User: How does this starting antibody Fv sit on its target, an acyltransferase from Neorhizobium galegae?

Target: MVLQDGVVLGPAVKLFAASHDYSHLDLPDTSAPITIERFVWVGGGAIILPGVTIGEGAIIGAGSVVSRDIEPYTVNAGNPARFLNRRDIRHL

Starting design: VH: EVQLQQSGPELVKPGASVKISCKASGYSFTNYNINWVKQSHGKNLEWIGLIDLDDGDTRYNQKFKGKATLTVDKSSRTAYMELLSLTSEDSAVYYCARKRLSRGYFDVWGAGTTVTVSS VL: DIQMTQTTSSLSASLGDRVTISCRASQDVGSHLHWYQQKPDGTVNLLIFYLSQNHSGVPSRFSGSGSGTDYSLTISNLEQEDIATYFCQQYRGDVATFGGGTKLEIK

Predicted structure:
């Protein structure tokens, strides 16, 4: 797991870097690192799934489930997290 | 092996439309989109827009709204670009390229599709 | 839109030389600056991403740098295979933009 400069994680954020390979009946463990780029803000109670990279300057709404990479400088929320808006980079 | 296979060259008349394709293979497209880039006169590169292969979401360069339409056939892993109302200024090589959603660069490019608009 | 300018459209150098290709942005793009190599046959490859990171398989003789609005790609120990056109690119805002390209020839 990689957290870059200026990342803010709200309380009770959960980061899951491990899962199972459901293509095999014995459910072998898998691991895929999570990367949270610089200046990302993750709202409290959010859940980040394996292999996800959250792009620079993104905001994750509280309680969200992030199952895909997140575009830089965007606001995303929900389960699964969806694009809501683009941040205005003039104020960053 | 990651590949973006583009359709072959097109020779078209002014005023017509053309639809070119980009088939993605060798990777899971969950965290990537397909971007289209126009190269005029072997030199100038212009970003046209992008399409998400997973949900069909698109974004366009304002310059190409009304000129280009991006679509996807998810089952065949194929992105399409239709160019409308062709003029000689649309003659170019068109590339598709993939971009990871969380990044700002294009890590794999197709070989390009030459579109020639002749009078 | 952020405009990218490569003032030098072509450049000649000898094998073994060190060359520097310049790119200027209309506003500061920070580390969001990338470089591509386009071979004479039209093949386009990523070289450098996020200002200075070499893409997988790219030799260490390629390096990127920049400060403010001025960015550079340096190729040391020039080889025959480096004949290509080089493009800078940014995608910090809503629209990706490219420099006009610098064609490198070996004399």
């Amino acid at each position: 797991m990689v957290l870059q400069d200026g990342v803010v994680l709200g309380p009770a954020v959960k980061l899951f870097a491990a899962s199972h390979d459901y293509s095999h009946l014995d459910l072998p463990d898998t691991s895929a690192p999570i990367t949270i780029e610089r200046f990302v803000w993750v709202g409290g109670g959010a859940i980040i799934l394996p292999g996800v990279t959250i792009g620079e300057g993104a905001i994750i709404g509280a309680g969200s489930v992030v199952s895909r990479d997140i575009e830089p400088y965007t606001v995303n929320a929900g389960n699964p997290a969806r694009f809501l808006n683009r941040r205005d980079i003039r104020h960053l | 092996e990651v590949q973006l296979q583009q359709s072959g060259p097109e020779l078209v008349k002014p005023g017509a439309s053309v639809k070119i394709s980009c088939k993605a293979s060798g990777y899971s497209f969950t965290n990537y989109n397909i971007n289209w880039v126009k190269q005029s006169h072997g030199k100038n590169l212009e970003w046209i827009g992008l399409i998400d292969l997973d949900d069909g979401d698109t974004r366009y360069n304002q310059k190409f709204k009304g000129k280009a339409t991006l679509t996807v056939d998810k089952s065949s892993r194929t992105a399409y670009m239709e160019l409308l109302s062709l003029t000689s200024e649309d003659s170019a090589v068109y590339y598709c390229a993939r971009k990871r959603l969380s990044r700002g660069y294009f890590d794999v490019w197709g070989a390009g599709t030459t579109v020639t608009v002749s009078s | 839109d952020i405009q990218m300018t490569q003032t030098t459209s072509s450049l000649s150098a000898s094998l073994g030389d060190r060359v520097t290709i310049s790119c200027r942005a209309s506003q500061d793009v920070g580390s969001h600056l990338h470089w591509y190599q386009q071979k004479p046959d039209g093949t386009v490859n990523l070289l450098i991403f996020y200002l200075s990171q070499n893409h997988s398989g790219v030799p260490s003789r390629f390096s990127g740098s920049g400060s403010g609005t001025d960015y550079s790609l340096t190729i040391s120990n020039l080889e025959q295979e480096d004949i290509a056109t080089y493009f800078c690119q940014q995608y910090r805002g809503d629209v990706a933009t490219f420099g006009g390209g610098t064609k490198l020839e070996i004399k």

Reply: It rests mainly on charged loops of the target. Heavy-chain Asp52, Asp54 and Asp55 form salt bridges with target Arg68, while heavy-chain Asn31, Arg100, Leu101 and Ser102 gather around target Asp69. Heavy-chain Arg59 pairs with target Glu71, and Arg103 with target Glu37. Light-chain His32, Arg92 and Asp94 meet target Glu56, Ile89 and Arg86, respectively.

Numbering runs sequentially along each chain. All structures and binding effects here are computed, not measured.

User: What does heavy-chain D54W do?

Reply: Predicted affinity increases. This CDR-H2 position gives up its salt bridge to target Arg68 but still lies against it. A broad indole ring may suit arginine's flat, charged end better than another carboxylate does. Trp54 enters the working design.

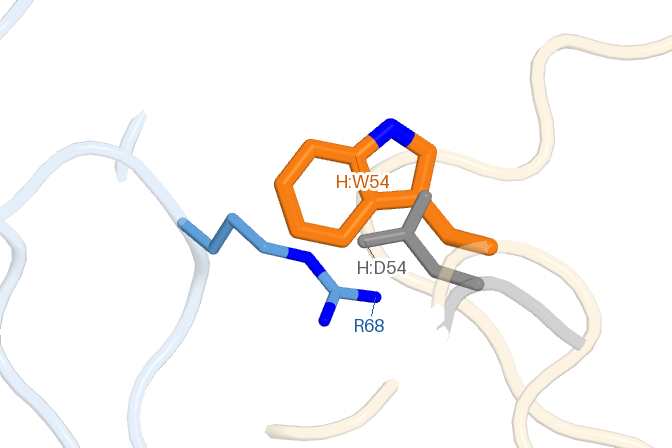
Heavy-chain D54W beside target Arg68, with the old side chain gray, the new one orange and target residues blue. Only one of the repeated predictions is pictured each time, with dashes for its possible hydrogen bonds; the text goes by what most predictions agree on, which may be fewer bonds.

User: And heavy-chain R103K, in CDR-H3?

Reply: This candidate is a better predicted binder, so Lys103 stays. Arginine and lysine both form a salt bridge with target Glu37, and the contacts leave the preference unexplained.

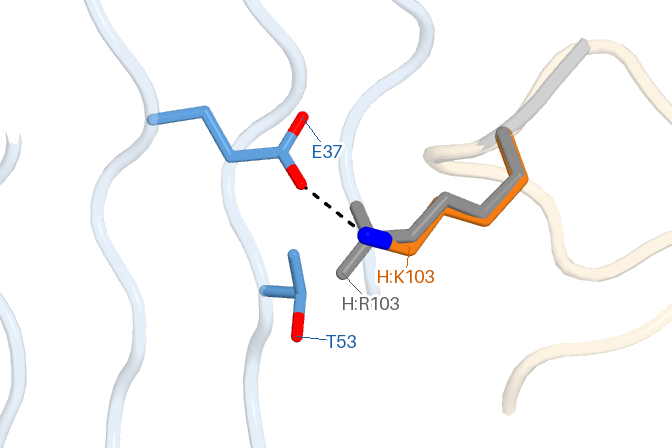
Heavy-chain R103K with target Glu37 and Thr53.

User: What about heavy-chain S102Y?

Reply: It ranks level with the working design, which keeps Ser102. Serine touches target Thr53 and hydrogen-bonds to Asp69. Tyrosine instead lies along target Asp69 through Pro72, the pose shifts, and heavy-chain Arg59 loses its bridge to target Glu71. New and lost contacts may cancel out.

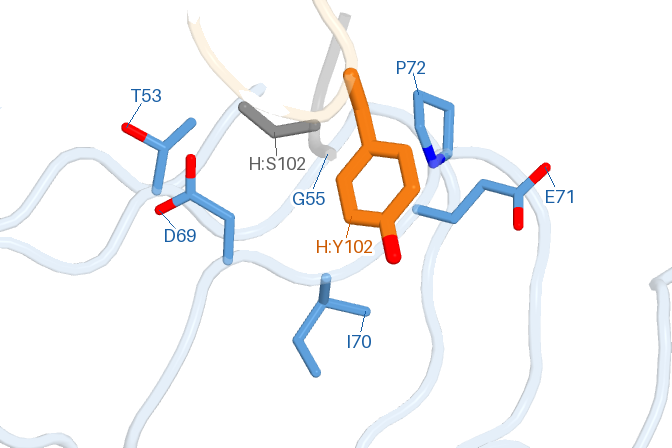
Heavy-chain S102Y with target Thr53 and Asp69 through Pro72.

User: How does heavy-chain D55T fare?

Reply: Predicted affinity is essentially unchanged, and Asp55 remains. Threonine only grazes target Arg68 where aspartate makes a salt bridge. That bridge seems dispensable, perhaps because heavy-chain Asp52 still supplies a countercharge.

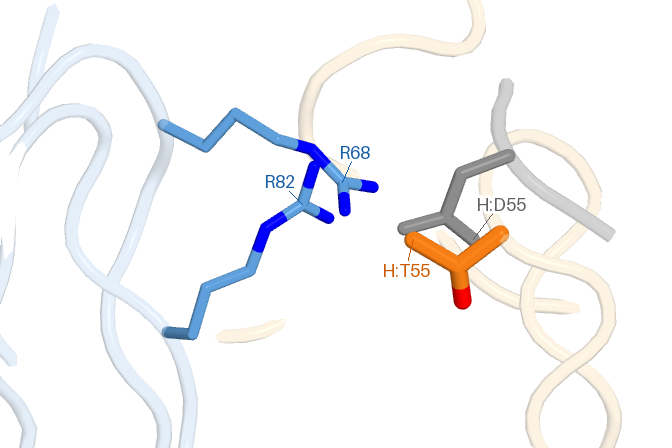
Heavy-chain D55T with target Arg68 and Arg82.

User: And heavy-chain D52E?

Reply: That is a large predicted loss, and it is dropped. Glutamate still pairs with target Arg68, but its longer side chain brings negative charge close to target Glu71. Hydrogen bonds from the heavy-chain Thr30 backbone to target Arg68 and from heavy-chain Arg100 to target Thr53 also disappear. Aspartate's shorter reach probably engages the arginine without that repulsion.

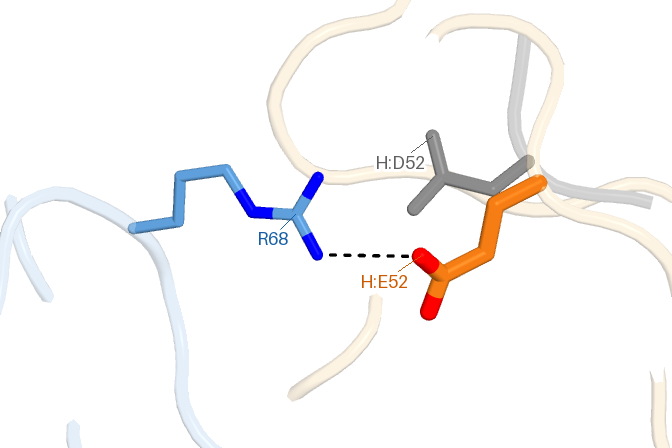
Heavy-chain D52E beside target Arg68.

User: What happens with heavy-chain L101S+S102G?

Reply: The pair is computed to be strongly unfavorable and is not kept. Ser101 still touches target Asp69, and Gly102 bonds to it through the backbone, but neither residue 102 nor heavy-chain Arg100 retains its contact with target Thr53. New polar links to target Glu71 do not compensate. A smaller, more flexible loop tip may fit less snugly, though neither change can be blamed alone.

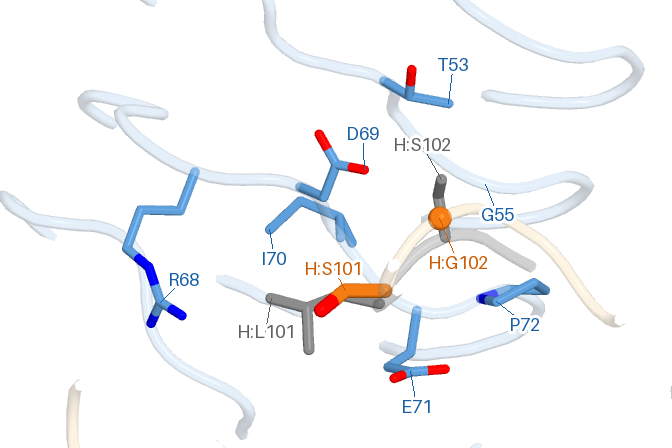
Heavy-chain L101S+S102G with target Thr53 and Arg68 through Pro72.

User: What about heavy-chain N31R, in CDR-H1?

Reply: Predicted affinity decreases, so Asn31 stays. Asparagine hydrogen-bonds to the backbone of target Asp69; arginine instead forms a salt bridge with Asp69 and bonds to the target Gly51 backbone. Meanwhile, heavy-chain Arg100 loses its own bond to Gly51, and Ser102 its bond to Asp69. The newcomer appears to compete for partners that CDR-H3 already serves.

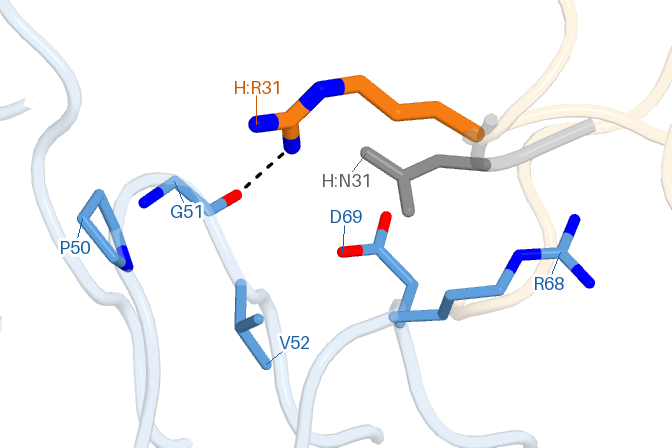
Heavy-chain N31R with target Gly51, Arg68 and Asp69.

User: How does heavy-chain S102I compare?

Reply: It ranks lower and is set aside. Isoleucine still touches target Thr53 and Asp69 but has no hydroxyl for hydrogen bonding. Heavy-chain Arg100 also loses its bonds to target Gly51 and Thr53. Since tyrosine is tolerated without serine's bond, disturbance of the neighbors by a branched side chain may be the greater problem.

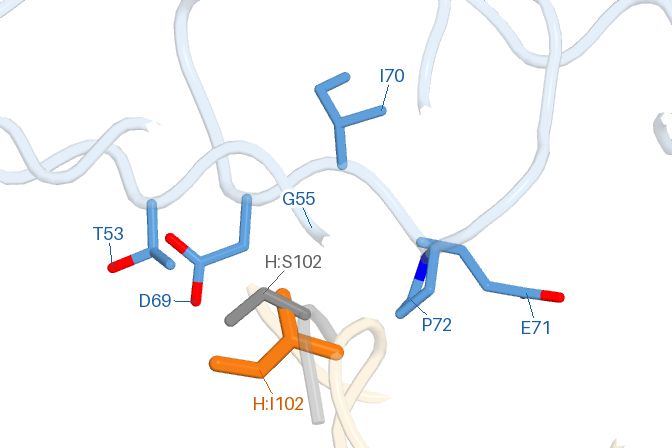
Heavy-chain S102I with target Thr53 and Asp69 through Pro72.

User: And heavy-chain R100K+K103N?

Reply: This is a poorer predicted binder, and the working design stands. Lys100 preserves the salt bridge to target Asp69 but lacks arginine's hydrogen bonds to Gly51 and Thr53. Asn103 gives up the bridge to target Glu37 and merely brushes Pro72. Either loss could be responsible.

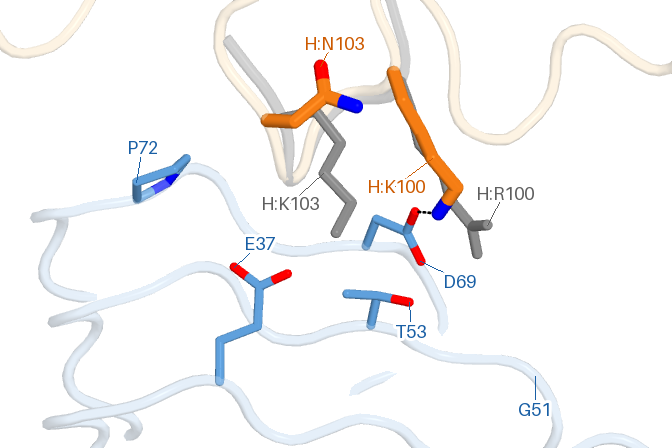
Heavy-chain R100K+K103N with target Glu37, Gly51, Thr53, Asp69 and Pro72.

User: What does heavy-chain L101F do?

Reply: It is computed to be unfavorable, so Leu101 remains. Phenylalanine retains leucine's contact with target Asp69 and also reaches Arg68. The contacts show no clear cause, although a rigid ring may fit this spot awkwardly.

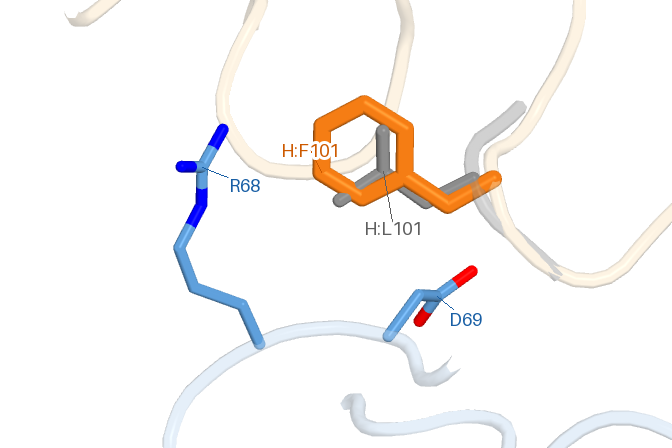
Heavy-chain L101F with target Arg68 and Asp69.

User: What about heavy-chain R100S+K103Q?

Reply: Predicted affinity decreases sharply, and the candidate is discarded. Both changes remove positive charges that pair with the target, at Asp69 and Glu37. No reliable binding arrangement emerges, so new contacts cannot be described, but this acidic surface likely needs some countercharge from CDR-H3.

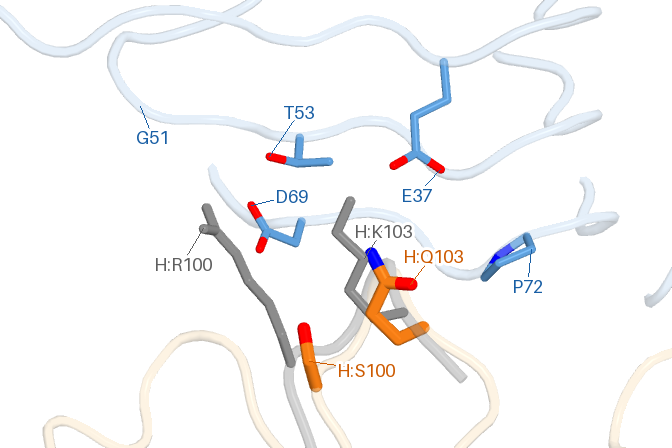
Heavy-chain R100S+K103Q with target Glu37, Gly51, Thr53, Asp69 and Pro72.

User: And heavy-chain L101I?

Reply: That gives a predicted gain, and Ile101 joins the working design. Where leucine touches target Asp69, isoleucine extends the contact along Ile70 and Glu71. The two are the same size, so branching nearer the backbone probably matches this stretch better.

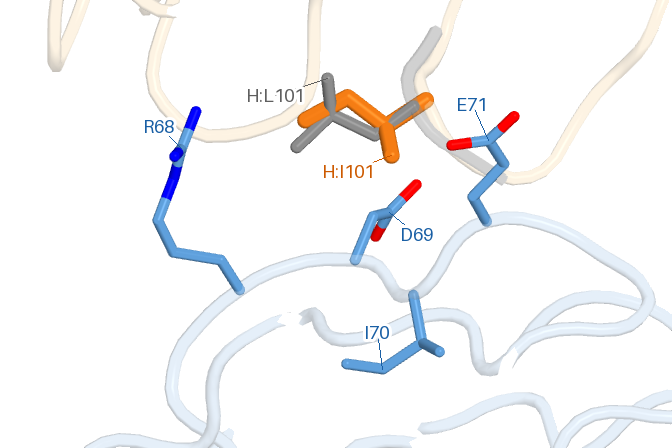
Heavy-chain L101I with target Arg68 through Glu71.

User: What does light-chain D94H do, in CDR-L3?

Reply: It makes no appreciable predicted difference and is not adopted. Aspartate forms a salt bridge with target Arg86, which histidine scarcely reaches, while heavy-chain Arg59 comes to rest against Arg86. The bridge seems to add little overall.

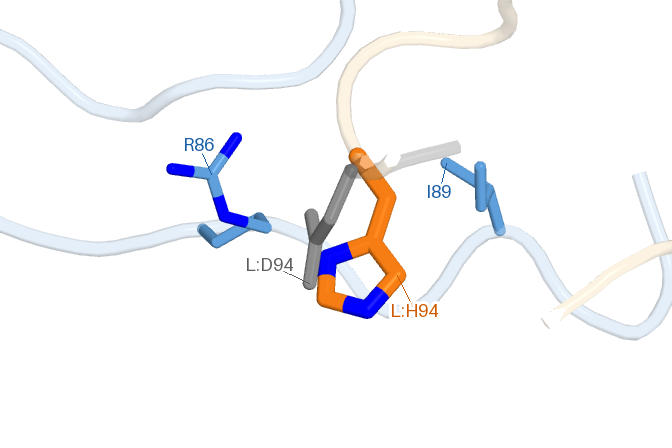
Light-chain D94H with target Arg86 and Ile89.

User: How about light-chain R92L+D94L?

Reply: The candidate ranks higher, and both changes carry forward. Arg92 by now only skims target Tyr73, whereas Leu92 settles against it. Leu94 trades the salt bridge for contact with target Glu71, Thr74, Phe83 and Arg86.

Polar links form as well: heavy-chain Lys99 and light-chain Tyr91 engage target Glu71, and the light-chain Gly93 backbone bonds to target Arg86. Nonpolar side chains plausibly seat the loop better on this partly aromatic patch, but the credit belongs to the pair.

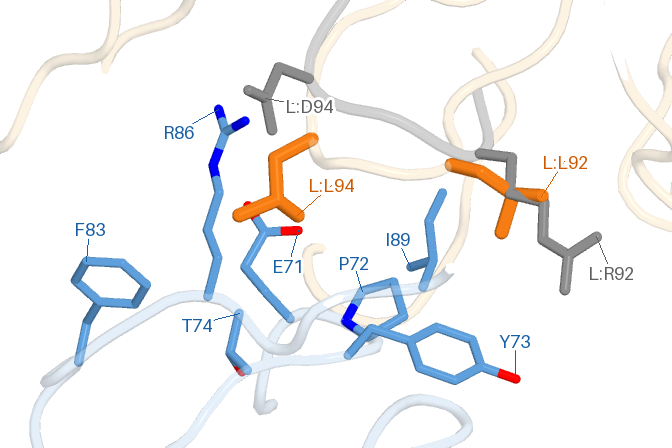
Light-chain R92L+D94L with target Glu71, Tyr73, Thr74, Phe83 and Arg86.

User: What happens with heavy-chain W54G+K99G?

Reply: It is a much poorer predicted binder and is not retained. Gly54 leaves almost none of tryptophan's contact with target Arg68, and Gly99 forfeits the salt bridge to target Glu71. The heavy-chain Thr30 backbone also loses its bond to Arg68. Lost contacts and looser loops could both contribute, and the two changes cannot be separated.

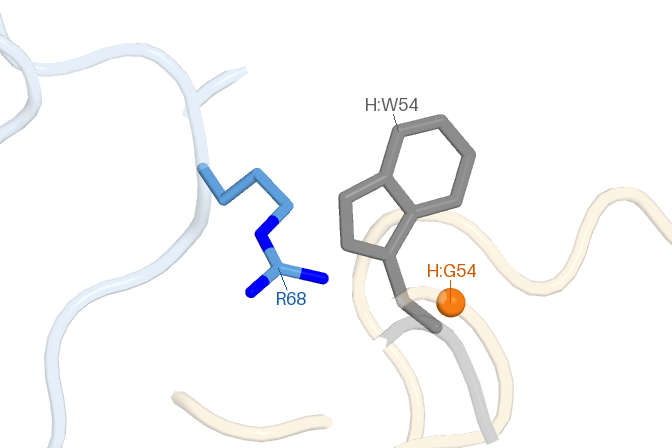
Heavy-chain W54G, from the W54G+K99G candidate, beside target Arg68.

User: And heavy-chain T30A?

Reply: Predicted affinity holds steady, and Thr30 stays. Alanine loses threonine's side-on contact with target Arg68 but preserves the backbone hydrogen bond, suggesting that this side chain matters little.

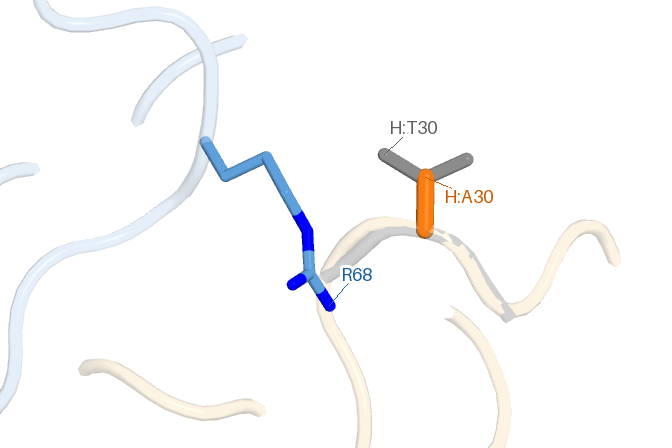
Heavy-chain T30A beside target Arg68.

User: What about light-chain H55Q, in CDR-L2?

Reply: The change is computed to be neutral, so His55 remains. Neither histidine nor glutamine makes lasting contact with the target, which fits that result.

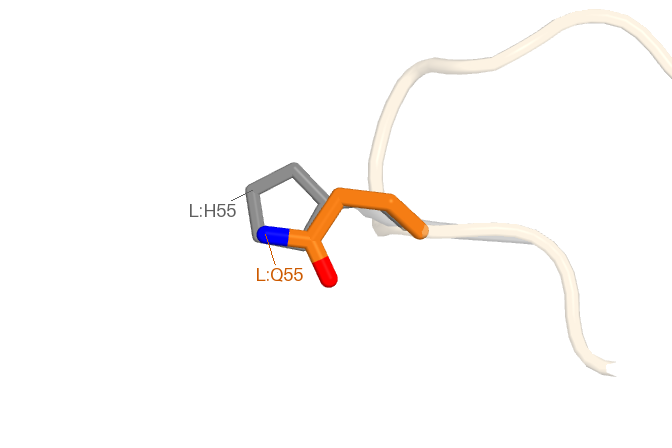
Light-chain H55Q, with no target residue near enough to be drawn.

User: How does heavy-chain S102K fare?

Reply: It brings a large predicted loss and is dropped. Serine sits against target Thr53 and Asp69, but with lysine the complex has no dependable modelled arrangement. The cause is uncertain; another long, positive side chain may be hard to accommodate near heavy-chain Arg100 and Lys103.

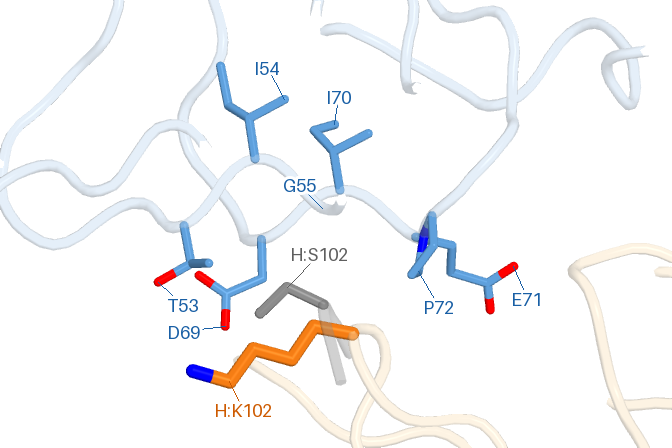
Heavy-chain S102K with target Thr53 through Gly55 and Asp69 through Pro72.

User: Which design comes out best overall?

Reply: The one combining heavy-chain D54W+L101I+R103K with light-chain R92L+D94L. It is a far better predicted binder than the start, and its interface is modelled with confidence.

Final design: VH: EVQLQQSGPELVKPGASVKISCKASGYSFTNYNINWVKQSHGKNLEWIGLIDLWDGDTRYNQKFKGKATLTVDKSSRTAYMELLSLTSEDSAVYYCARKRISKGYFDVWGAGTTVTVSS VL: DIQMTQTTSSLSASLGDRVTISCRASQDVGSHLHWYQQKPDGTVNLLIFYLSQNHSGVPSRFSGSGSGTDYSLTISNLEQEDIATYFCQQYLGLVATFGGGTKLEIK

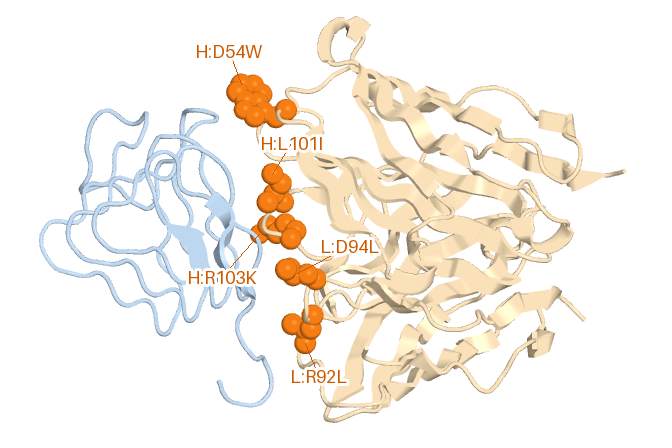
The whole final complex, with the target pale blue, the binder pale orange and side chains that differ from the start as orange spheres.

User: What does this target want from a binder?

Reply: The predictions favor well-placed charges around target Arg68 through Glu71, supported by close packing. At Arg68, they prefer a short acid at heavy-chain 52 and tryptophan at 54. At Asp69 and its neighbors, they favor heavy-chain Asn31, Arg100 with its hydrogen bonds, and branched, nonpolar Ile101. Small, polar Ser102 fits, though tyrosine is tolerated. Heavy-chain Lys103 serves target Glu37, while Arg59 and Lys99 meet Glu71. Leucines at light-chain 92 and 94 together suit the patch around target Tyr73 and Phe83.

Some salt bridges, those from heavy-chain Asp55 and light-chain Asp94, appear expendable. The predictions argue against lengthening the heavy-chain acid at 52, adding positive charge at 31 or 102, and placing phenylalanine at 101 or isoleucine at 102. They also disfavor stripping the charges from heavy-chain 100 and 103 together, or shrinking the pairs at 54 and 99 or 101 and 102.